# Substitutions in a minibinder designed against the pilot lipoprotein GspS-beta

The target is GspS-beta, a pilot lipoprotein of the type II secretion system of Escherichia.

Target sequence: MSIKEILHKILTYVFFSVVCILSTGCSDHNQNVSSLAKELARNISQSLPVQSAGYTLAFVRTSGSTVTMTVISEAGIQPVLTPEKFLQNFQQQMCADPSVVNMISRGVLYEIMINDMRSGSSYQSKLNNKTCRIS

Starting binder, 84 residues: SRVLEKLRREVAESEDEAERRAFESLRIYARALLEFGGRMNPATRRSLLEDQVEAAEERFRENGLDASAARARELHEEFLEELA

In silico complex, binder last:
């Protein structure tokens, strides 16, 4: 299984959640960003946990307009990618998705947190207009 | 681990899909900490565990599963004792 296929599985669940929100929330012109973030997190949570290649997206939660996705290194399996490379690839694929960019333009902040239990280190990336448009 | 066994039971016995998924996430997280978490700073480990149980509690309450939220907190406290 290629690295792109692994990340595509995780991102497919995230993408489905975003599409569903657009279908259900289009009638409220004044919906605030925190309500949008809560609906995004709820929809993503319906597919969790998602396990791929030694990483698990285990939880999603919100704080204000921020949607935080928590990824852990999986017990019993050597991950294919380092946490740094997994985070970089996850961020790049999210920023390449027009639905994610649309949510960011509406004021949603995404955070990806990786808790690498093997090293005890944590890695974090914030996805916003600047980080997704940095070349 | 008694808490891992209890989490496996909660997953197996849950009839609600949202309940089952939240307990499964807790089980996976707890297993990873038992296997690898000895290298992690204890204060950081405690803080990360608190964040995860709060996420689970929030998810349970959003689905009307207040009893499951209380159960998750109870198992969290037991797990902290096992890690000590």
């Amino acid at each position: 299984m290629s690295i792109k296929e692994i990340l595509h599985k995780i991102l497919t669940y995230v993408f489905f959640s975003v599409v569903c929100i657009l279908s259900t929330g289009c009638s409220d012109h004044n919906q605030n960003v925190s309500s949008l973030a809560k609906e995004l997190a709820r929809n993503i949570s319906q597919s969790l946990p998602v396990q791929s290649a030694g990483y698990t997206l285990a939880f999603v939660r919100t704080s204000g307009s921020t949607v935080t996705m928590t990824v852990i290194s999986e017990a019993g399996i050597q991950p294919v990618l380092t946490p740094e490379k997994f985070l970089q690839n996850f961020q790049q694929q999210m920023c390449a998705d027009p639905s994610v960019v649309n949510m960011i333009s509406r004021g949603v902040l995404y955070e990806i947190m990786i808790n690498d239990m093997r090293s005890g280190s944590s890695y974090q990336s914030k996805l916003n207009n600047k980080t997704c448009r940095i070349s | 681990s008694r808490v891992l066994e209890k989490l496996r039971r909660e997953v197996a016995e849950s009839e609600d899909e949202a309940e089952r998924r939240a307990f499964e996430s807790l089980r996976i997280y707890a297993r990873a900490l038992l296997e690898f978490g000895g290298r992690m700073n204890p204060a950081t480990r405690r803080s990360l565990l608190e964040d995860q149980v709060e996420a689970a509690e929030e998810r349970f309450r959003e689905n009307g599963l207040d009893a499951s939220a209380a159960r998750a907190r109870e198992l969290h406290e037991e797990f902290l004792e096992e890690l000590a």

The target site spans a strand surface bearing Phe59, Arg61 and Ile72, the end of a helix near Ser45, and loops carrying Pro49, Ala75 and Met117. The binder approaches it with helices 2 and 3 and the loop between them. All structures and effects on binding described here are computed, not measured. Each design is made from, and compared with, the best so far, called the working design.

## Gln52Phe

Relative to the starting sequence, Gln52Phe makes the protein a better predicted binder. This helix 3 position lies against target Phe59 before and after, so the gain plausibly comes from replacing a polar amide with a nonpolar partner for that ring. Elsewhere, binder Glu58 gains a salt bridge to target Arg61, and binder Tyr29 loses its hydrogen bond to target Asn115. Phe52 is carried forward.

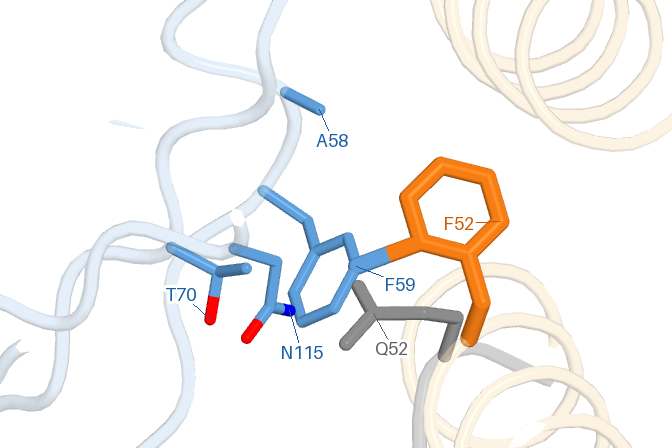
Gln52Phe, with the old side chain in gray, the new one in orange, and target Ala58, Phe59, Thr70 and Asn115 in blue. Dashes in these pictures mark polar contacts in a single prediction; only those that persist from model to model count as bonds in the text.

## Met40Gln and Arg59Glu

Introducing Met40Gln and Arg59Glu sharply decreases predicted affinity. In the working design, loop residue Met40 rests on target Met117 and Gly120, while Arg59 in helix 3 hydrogen-bonds to the backbone of target Ser45. The variant cannot be placed reliably on the target. Either the more polar loop or the charge reversal could be responsible, and neither is kept.

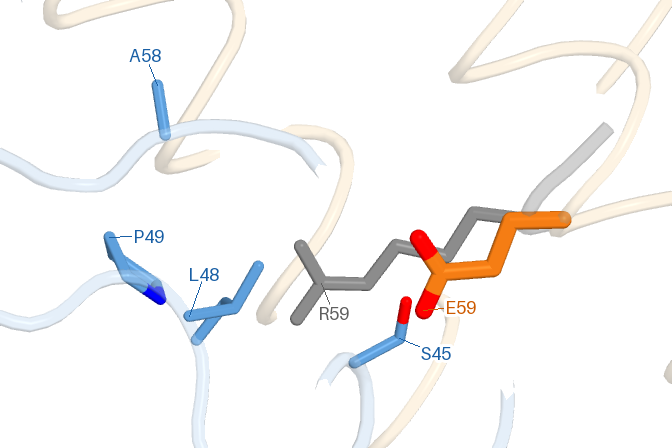
Arg59Glu near target Ser45, Leu48, Pro49 and Ala58.

## Met40Pro and Arg59Ser

The Met40Pro/Arg59Ser variant is expected to bind far worse. Again, no dependable binding arrangement emerges. Proline constrains the loop and lacks methionine's reach toward target Met117, while serine may be too short to reach target Ser45. Their effects cannot be separated, and the pair is discarded.

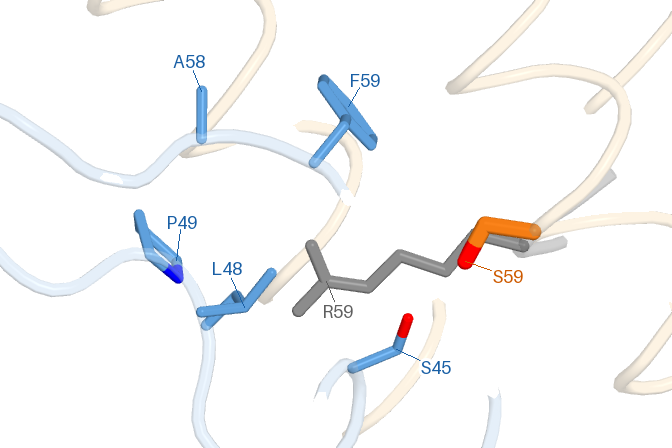
Arg59Ser near target Ser45, Pro49 and Phe59.

## Glu35Pro and Leu48Ala

Relative to the working design, Glu35Pro with Leu48Ala gives a much poorer predicted binder. Binder Glu35 had touched target Ala75 and hydrogen-bonded to the Gly76 backbone, and binder Leu48 had grazed target Asn115. Neither replacement keeps a stable contact, and binder Met40 loses target Met117. Proline may also distort helix 2. Both substitutions are dropped.

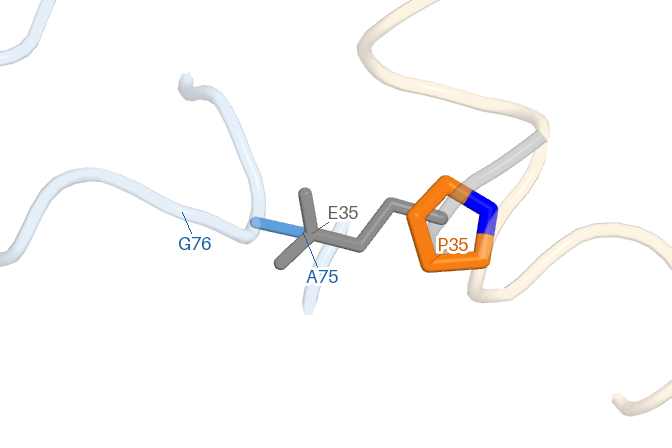
Glu35Pro beside target Ala75 and Gly76.

## Ala22Gly and Tyr29Leu

Introducing Ala22Gly and Tyr29Leu increases predicted affinity. Position 22 in helix 2 makes no lasting target contact in either form. Further along that helix, Leu29 keeps the tyrosine's contact with target Ile72 but gives up Met117, which binder Leu48 now touches. A compact aliphatic side chain may fit this hydrophobic patch better, although neither change is tested alone. Both enter the working design.

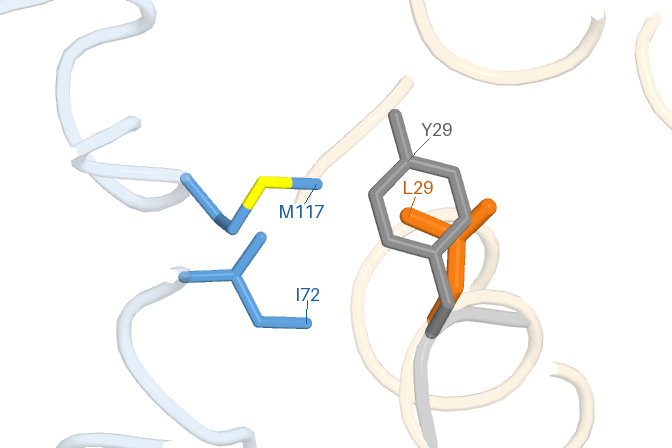
Tyr29Leu beside target Ile72 and Met117.

## Phe36Tyr and Phe52Met

The Phe36Tyr/Phe52Met variant is predicted to bind better. Tyr36, in helix 2, preserves the ring's contacts with target Ala75, Met117 and Arg118, adds Ser73, and hydrogen-bonds to the Glu74 backbone. Met52 stays on target Phe59 and Thr70 but relinquishes Ala58 and Ile72, and binder Leu29 now reaches Phe59. The added hydroxyl and the flexible methionine may both contribute, and both are retained.

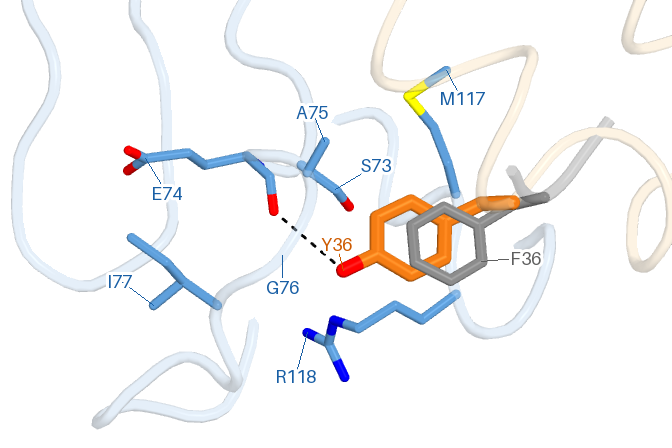
Phe36Tyr among target Ser73, Glu74, Ala75, Met117 and Arg118.

## Leu29Arg and Ala55Tyr

Leu29Arg with Ala55Tyr yields a far weaker binder in the model. The binder docks differently: Arg29 leaves target Phe59 and Ile72 for Leu48, Pro49 and the Ala58 backbone, and Tyr55 in helix 3 leaves target Phe59 and Arg61 for Gln46. The original arrangement probably cannot accommodate the charge, the bulk or both. The pair is rejected.

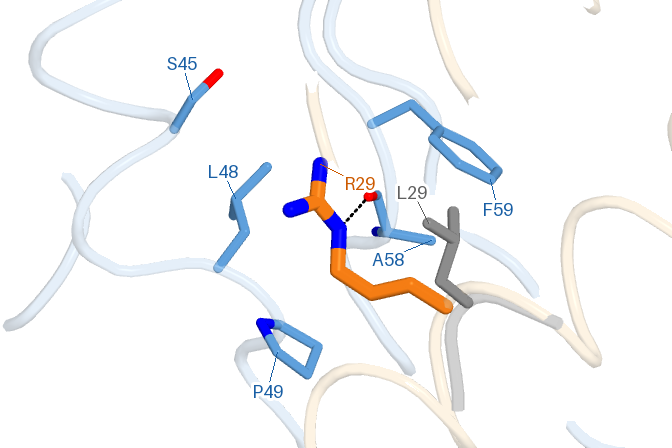
Leu29Arg, with the old binder laid onto the new pose, near target Leu48, Pro49, Ala58 and Phe59.

## Met40Phe

Introducing Met40Phe alone greatly reduces predicted affinity. The ring keeps target Met117 and adds Asp116 and Gly120, but binder Glu35 loses its bond to the target Gly76 backbone, and contacts shift as far away as binder Arg21. A rigid ring in this loop may disturb the seating of helix 2. Met40 stays.

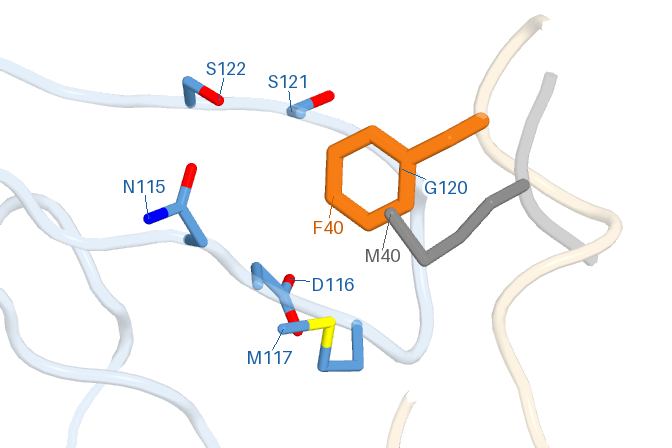
Met40Phe beside target Asp116, Met117 and Gly120.

## Leu29Ser and Ala55Asp

The Leu29Ser/Ala55Asp variant is expected to bind much more weakly. Its position on the target is uncertain. Both original binder residues touch target Phe59, with Leu29 also on Ile72 and Ala55 on Arg61. Serine removes hydrophobic surface, and aspartate may cost more to bury than Arg61 can repay. Neither is adopted.

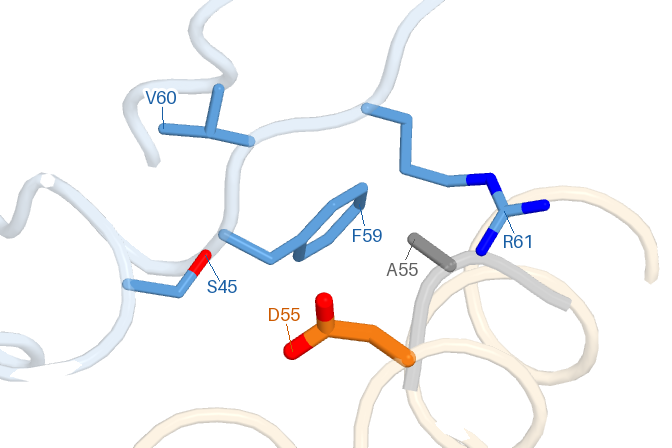
Ala55Asp near target Phe59, Val60 and Arg61.

## Glu35Ile and Met40Ile

Against the working design, Glu35Ile with Met40Ile is a poorer predicted binder. The isoleucines keep their respective contacts with target Ala75 and Met117, but the bond to the Gly76 backbone disappears, and binder Ser25 no longer packs against target Ala58 and Phe59. New backbone hydrogen bonds from binder arginines apparently do not compensate. The working design is unchanged.

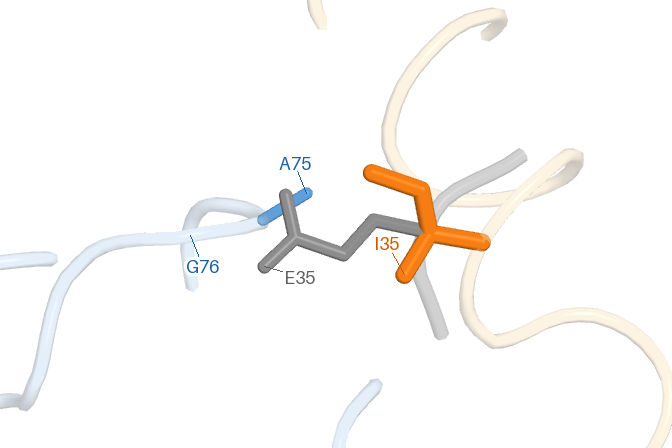
Glu35Ile beside target Ala75 and Gly76.

## Arg31Tyr and Met52Tyr

Introducing Arg31Tyr and Met52Tyr lowers predicted affinity substantially. Position 31 in helix 2 remains on target Ala75, and Tyr52 adds target Ile72 and a hydrogen bond to Asn115. However, binder Leu29 loses target Phe59, and binder Tyr36 loses Ser73 and its Glu74 bond. Since phenylalanine is accommodated at 52 in earlier designs, ring size alone is an unlikely explanation; the hydroxyl or Tyr31 may matter. Both are discarded.

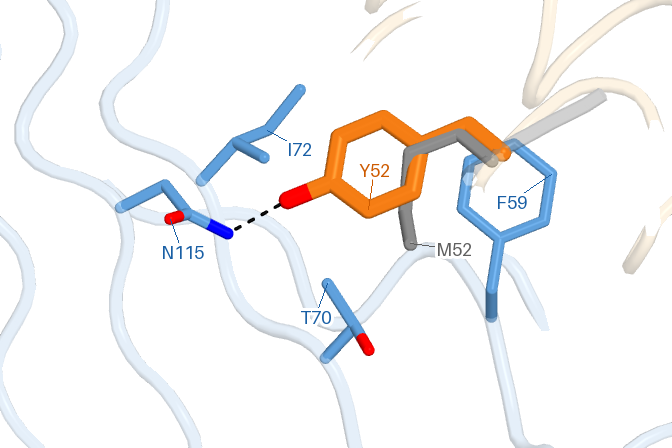
Met52Tyr among target Phe59, Thr70, Ile72 and Asn115.

## Arg39Asp and Leu48Phe

The Arg39Asp/Leu48Phe variant is predicted to bind about equally well. Asp39, late in helix 2, gives up a marginal contact with target Arg118. Phe48 in helix 3 spreads from target Asn115 onto Thr70, Ile72 and Met117. That packing may be offset by the loss of binder Tyr36's bond to target Glu74 and binder Met40's contact with Met117. The pair is not carried forward.

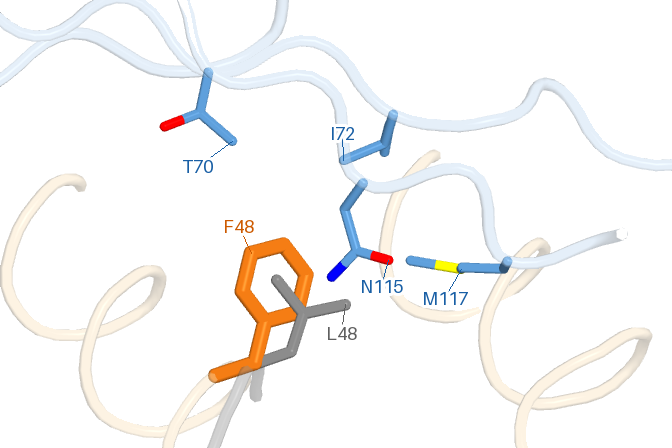
Leu48Phe among target Thr70, Ile72, Asn115 and Met117.

## Arg21Tyr and Tyr36Val

Arg21Tyr with Tyr36Val makes the protein a poorer predicted binder. Tyr21 trades the arginine's hydrogen bonds to the backbone of target Gln46 and Leu48 for packing on Pro49. Val36 retains target Ala75, Met117 and Arg118 but loses Ser73 and the Glu74 bond. Weaker polar anchoring at both ends of the helix 2 interface is a plausible cause. Neither is kept.

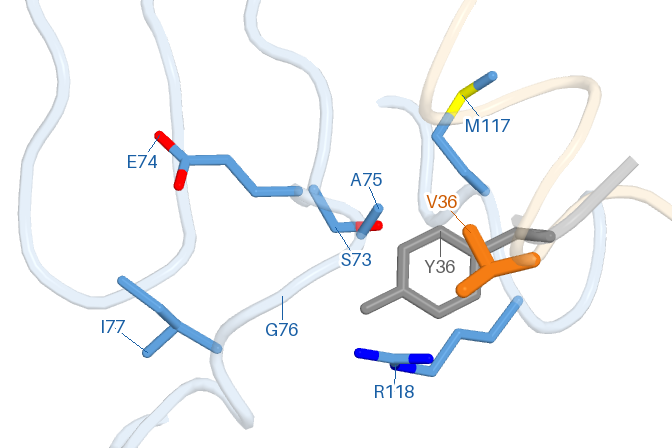
Tyr36Val among target Ser73, Glu74, Ala75, Met117 and Arg118.

## Glu24Val and Ala32Leu

Introducing Glu24Val and Ala32Leu into helix 2 decreases predicted affinity. Val24 touches target Pro49 as the glutamate did, and Leu32 extends from target Met117 to Ile72 and Glu74. Meanwhile, binder Ile28 loses target Gln51 and Thr56, and binder Arg31 loses Ala75, suggesting that the larger residue at 32 props the helix away. The pair is dropped.

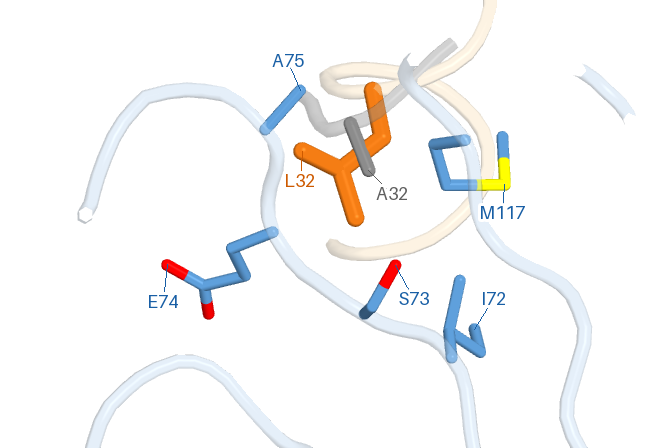
Ala32Leu beside target Ile72, Glu74 and Met117.

## Arg59Trp

The Arg59Trp variant is expected to bind far worse. Binder Arg59 only brushes target Ala41, Arg42, Ser45 and Val60, whereas tryptophan settles on Ser45. Distant contacts weaken, including binder Leu29 with target Phe59 and binder Tyr36 with Ser73. The local contacts do not explain so large a loss. Arg59 is retained.

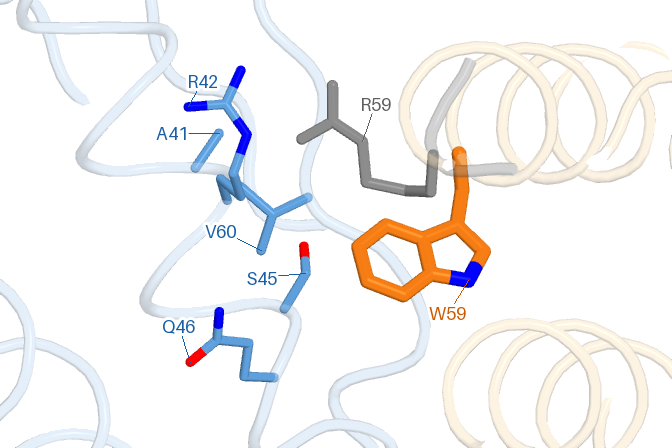
Arg59Trp near target Ala41, Arg42, Ser45 and Val60.

## Tyr36Met

Relative to the working design, Tyr36Met gives a much poorer predicted binder. Methionine keeps only target Met117, abandoning Ser73, Ala75, Arg118 and the Glu74 bond. This single substitution suggests that tyrosine matters because it bridges the two target loops, which the flexible chain fails to do. Tyr36 stays.

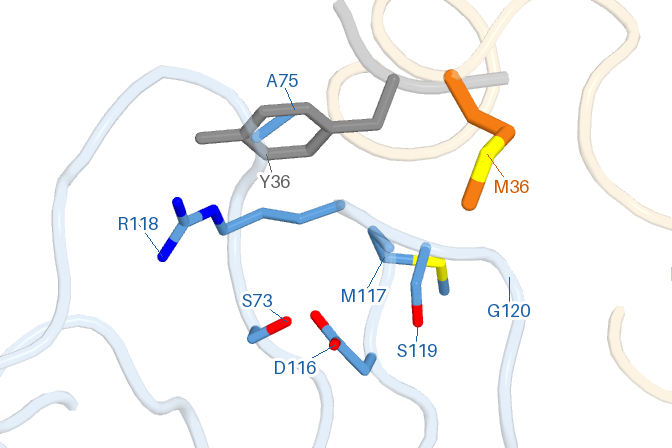
Tyr36Met near target Ser73, Ala75, Met117 and Arg118.

## Ala32Asp and Asp51Glu

Introducing Ala32Asp and Asp51Glu causes a large fall in predicted affinity. Asp32 hydrogen-bonds to the target Ala75 backbone but brings a negative charge against Met117 and Glu74, which is probably unfavorable. In helix 3, Glu51 loses the backbone hydrogen bond that Asp51 made with target Arg61 and retains little contact. Both are rejected.

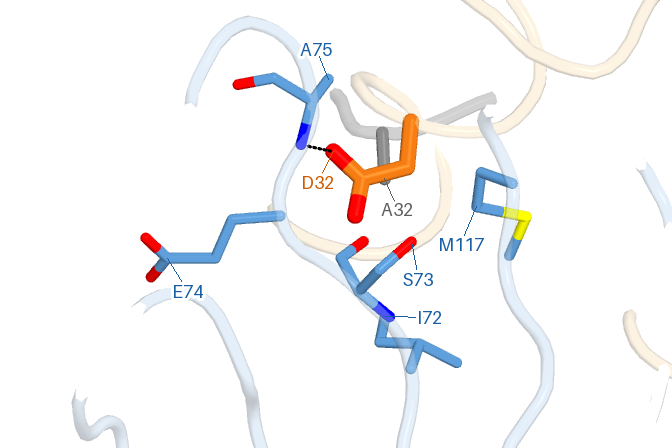
Ala32Asp beside target Glu74, Ala75 and Met117.

## Tyr36Phe and Met40Leu

The Tyr36Phe/Met40Leu variant binds far worse in the prediction. Phe36 keeps only target Ala75, while Leu40 rests on target Met117 and Gly120, and binder Arg21 loses its bond to target Gln46. Phe36 reached both target loops in earlier designs with Met40, so the leucine may share responsibility with the missing hydroxyl. Neither is adopted.

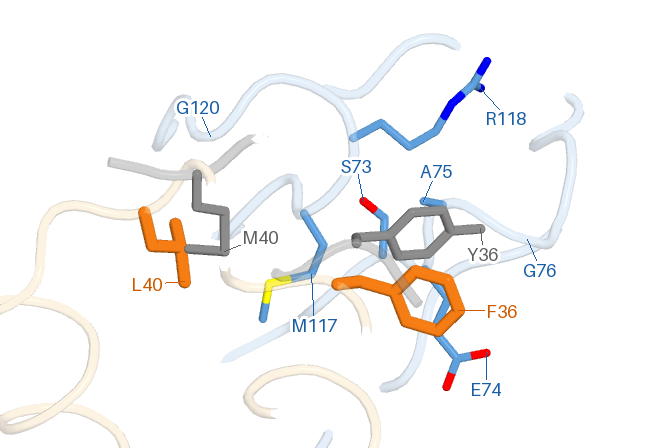
Tyr36Phe and Met40Leu near target Glu74, Ala75, Met117 and Gly120.

## Arg31Phe and Glu54Tyr

Arg31Phe with Glu54Tyr makes the protein a far poorer predicted binder. Phe31 remains on target Ala75, but Tyr54 in helix 3 replaces a salt bridge to target Arg61 with a glancing contact. Binder Tyr36 also shifts its hydrogen bond from target Glu74 to Gly76, and binder Glu35 loses its own bond to Gly76. Lost charge pairing and disturbed loop contacts may both contribute. The pair is discarded.

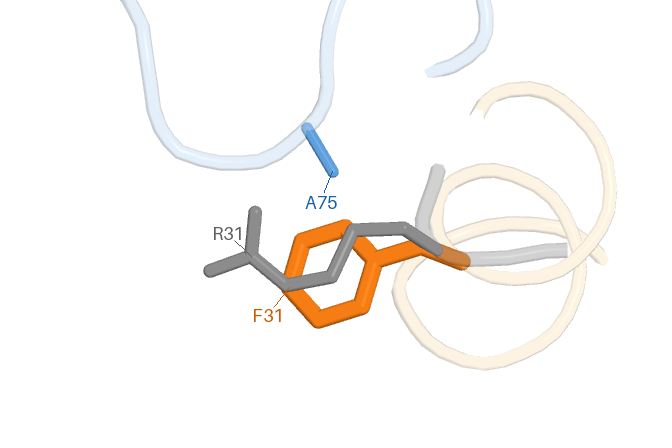
Arg31Phe beside target Ala75.

## The resulting design and the target's preferences

The best design comes from the Phe36Tyr/Phe52Met step and differs from the start by Ala22Gly, Tyr29Leu, Phe36Tyr and Gln52Met. It is predicted to bind far better than the start, with a confidently modelled interface.

Final binder: SRVLEKLRREVAESEDEAERRGFESLRILARALLEYGGRMNPATRRSLLEDMVEAAEERFRENGLDASAARARELHEEFLEELA

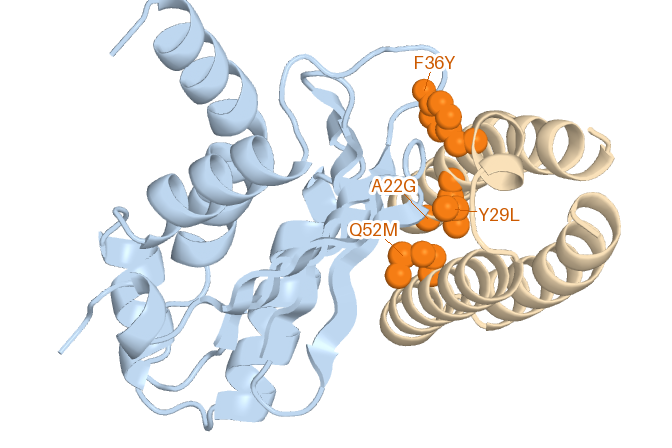
The whole final complex, with the target in pale blue, the binder in pale orange, and side chains that differ from the start as orange spheres.

The predictions favor a nonpolar center over target Phe59, Thr70 and Ile72, supplied by binder Leu26, Leu29 and Met52, with phenylalanine also serving at 52. They favor small residues at binder positions 32 and 55, tyrosine at 36 to span the target's Ala75 and Met117 loops, and methionine at 40 against Met117.

Around this center, the favored binder keeps polar anchors: Arg21, Ser25 and Glu35 bond to the target backbone, and Asp51, Glu54 and Glu58 gather at target Arg61. Binder Arg59 is worth preserving despite its light contact.

The predictions disfavor replacing binder Met40, putting bulk or charge at 32 or 55, small polar or charged residues at 29, aromatic rings at 31, and proline at 35. Most of these preferences rest on paired substitutions and are tentative; only Met40Phe, Arg59Trp and Tyr36Met are shown to be unfavorable on their own. Additional local packing alone does not ensure better predicted binding, particularly when contacts elsewhere are lost.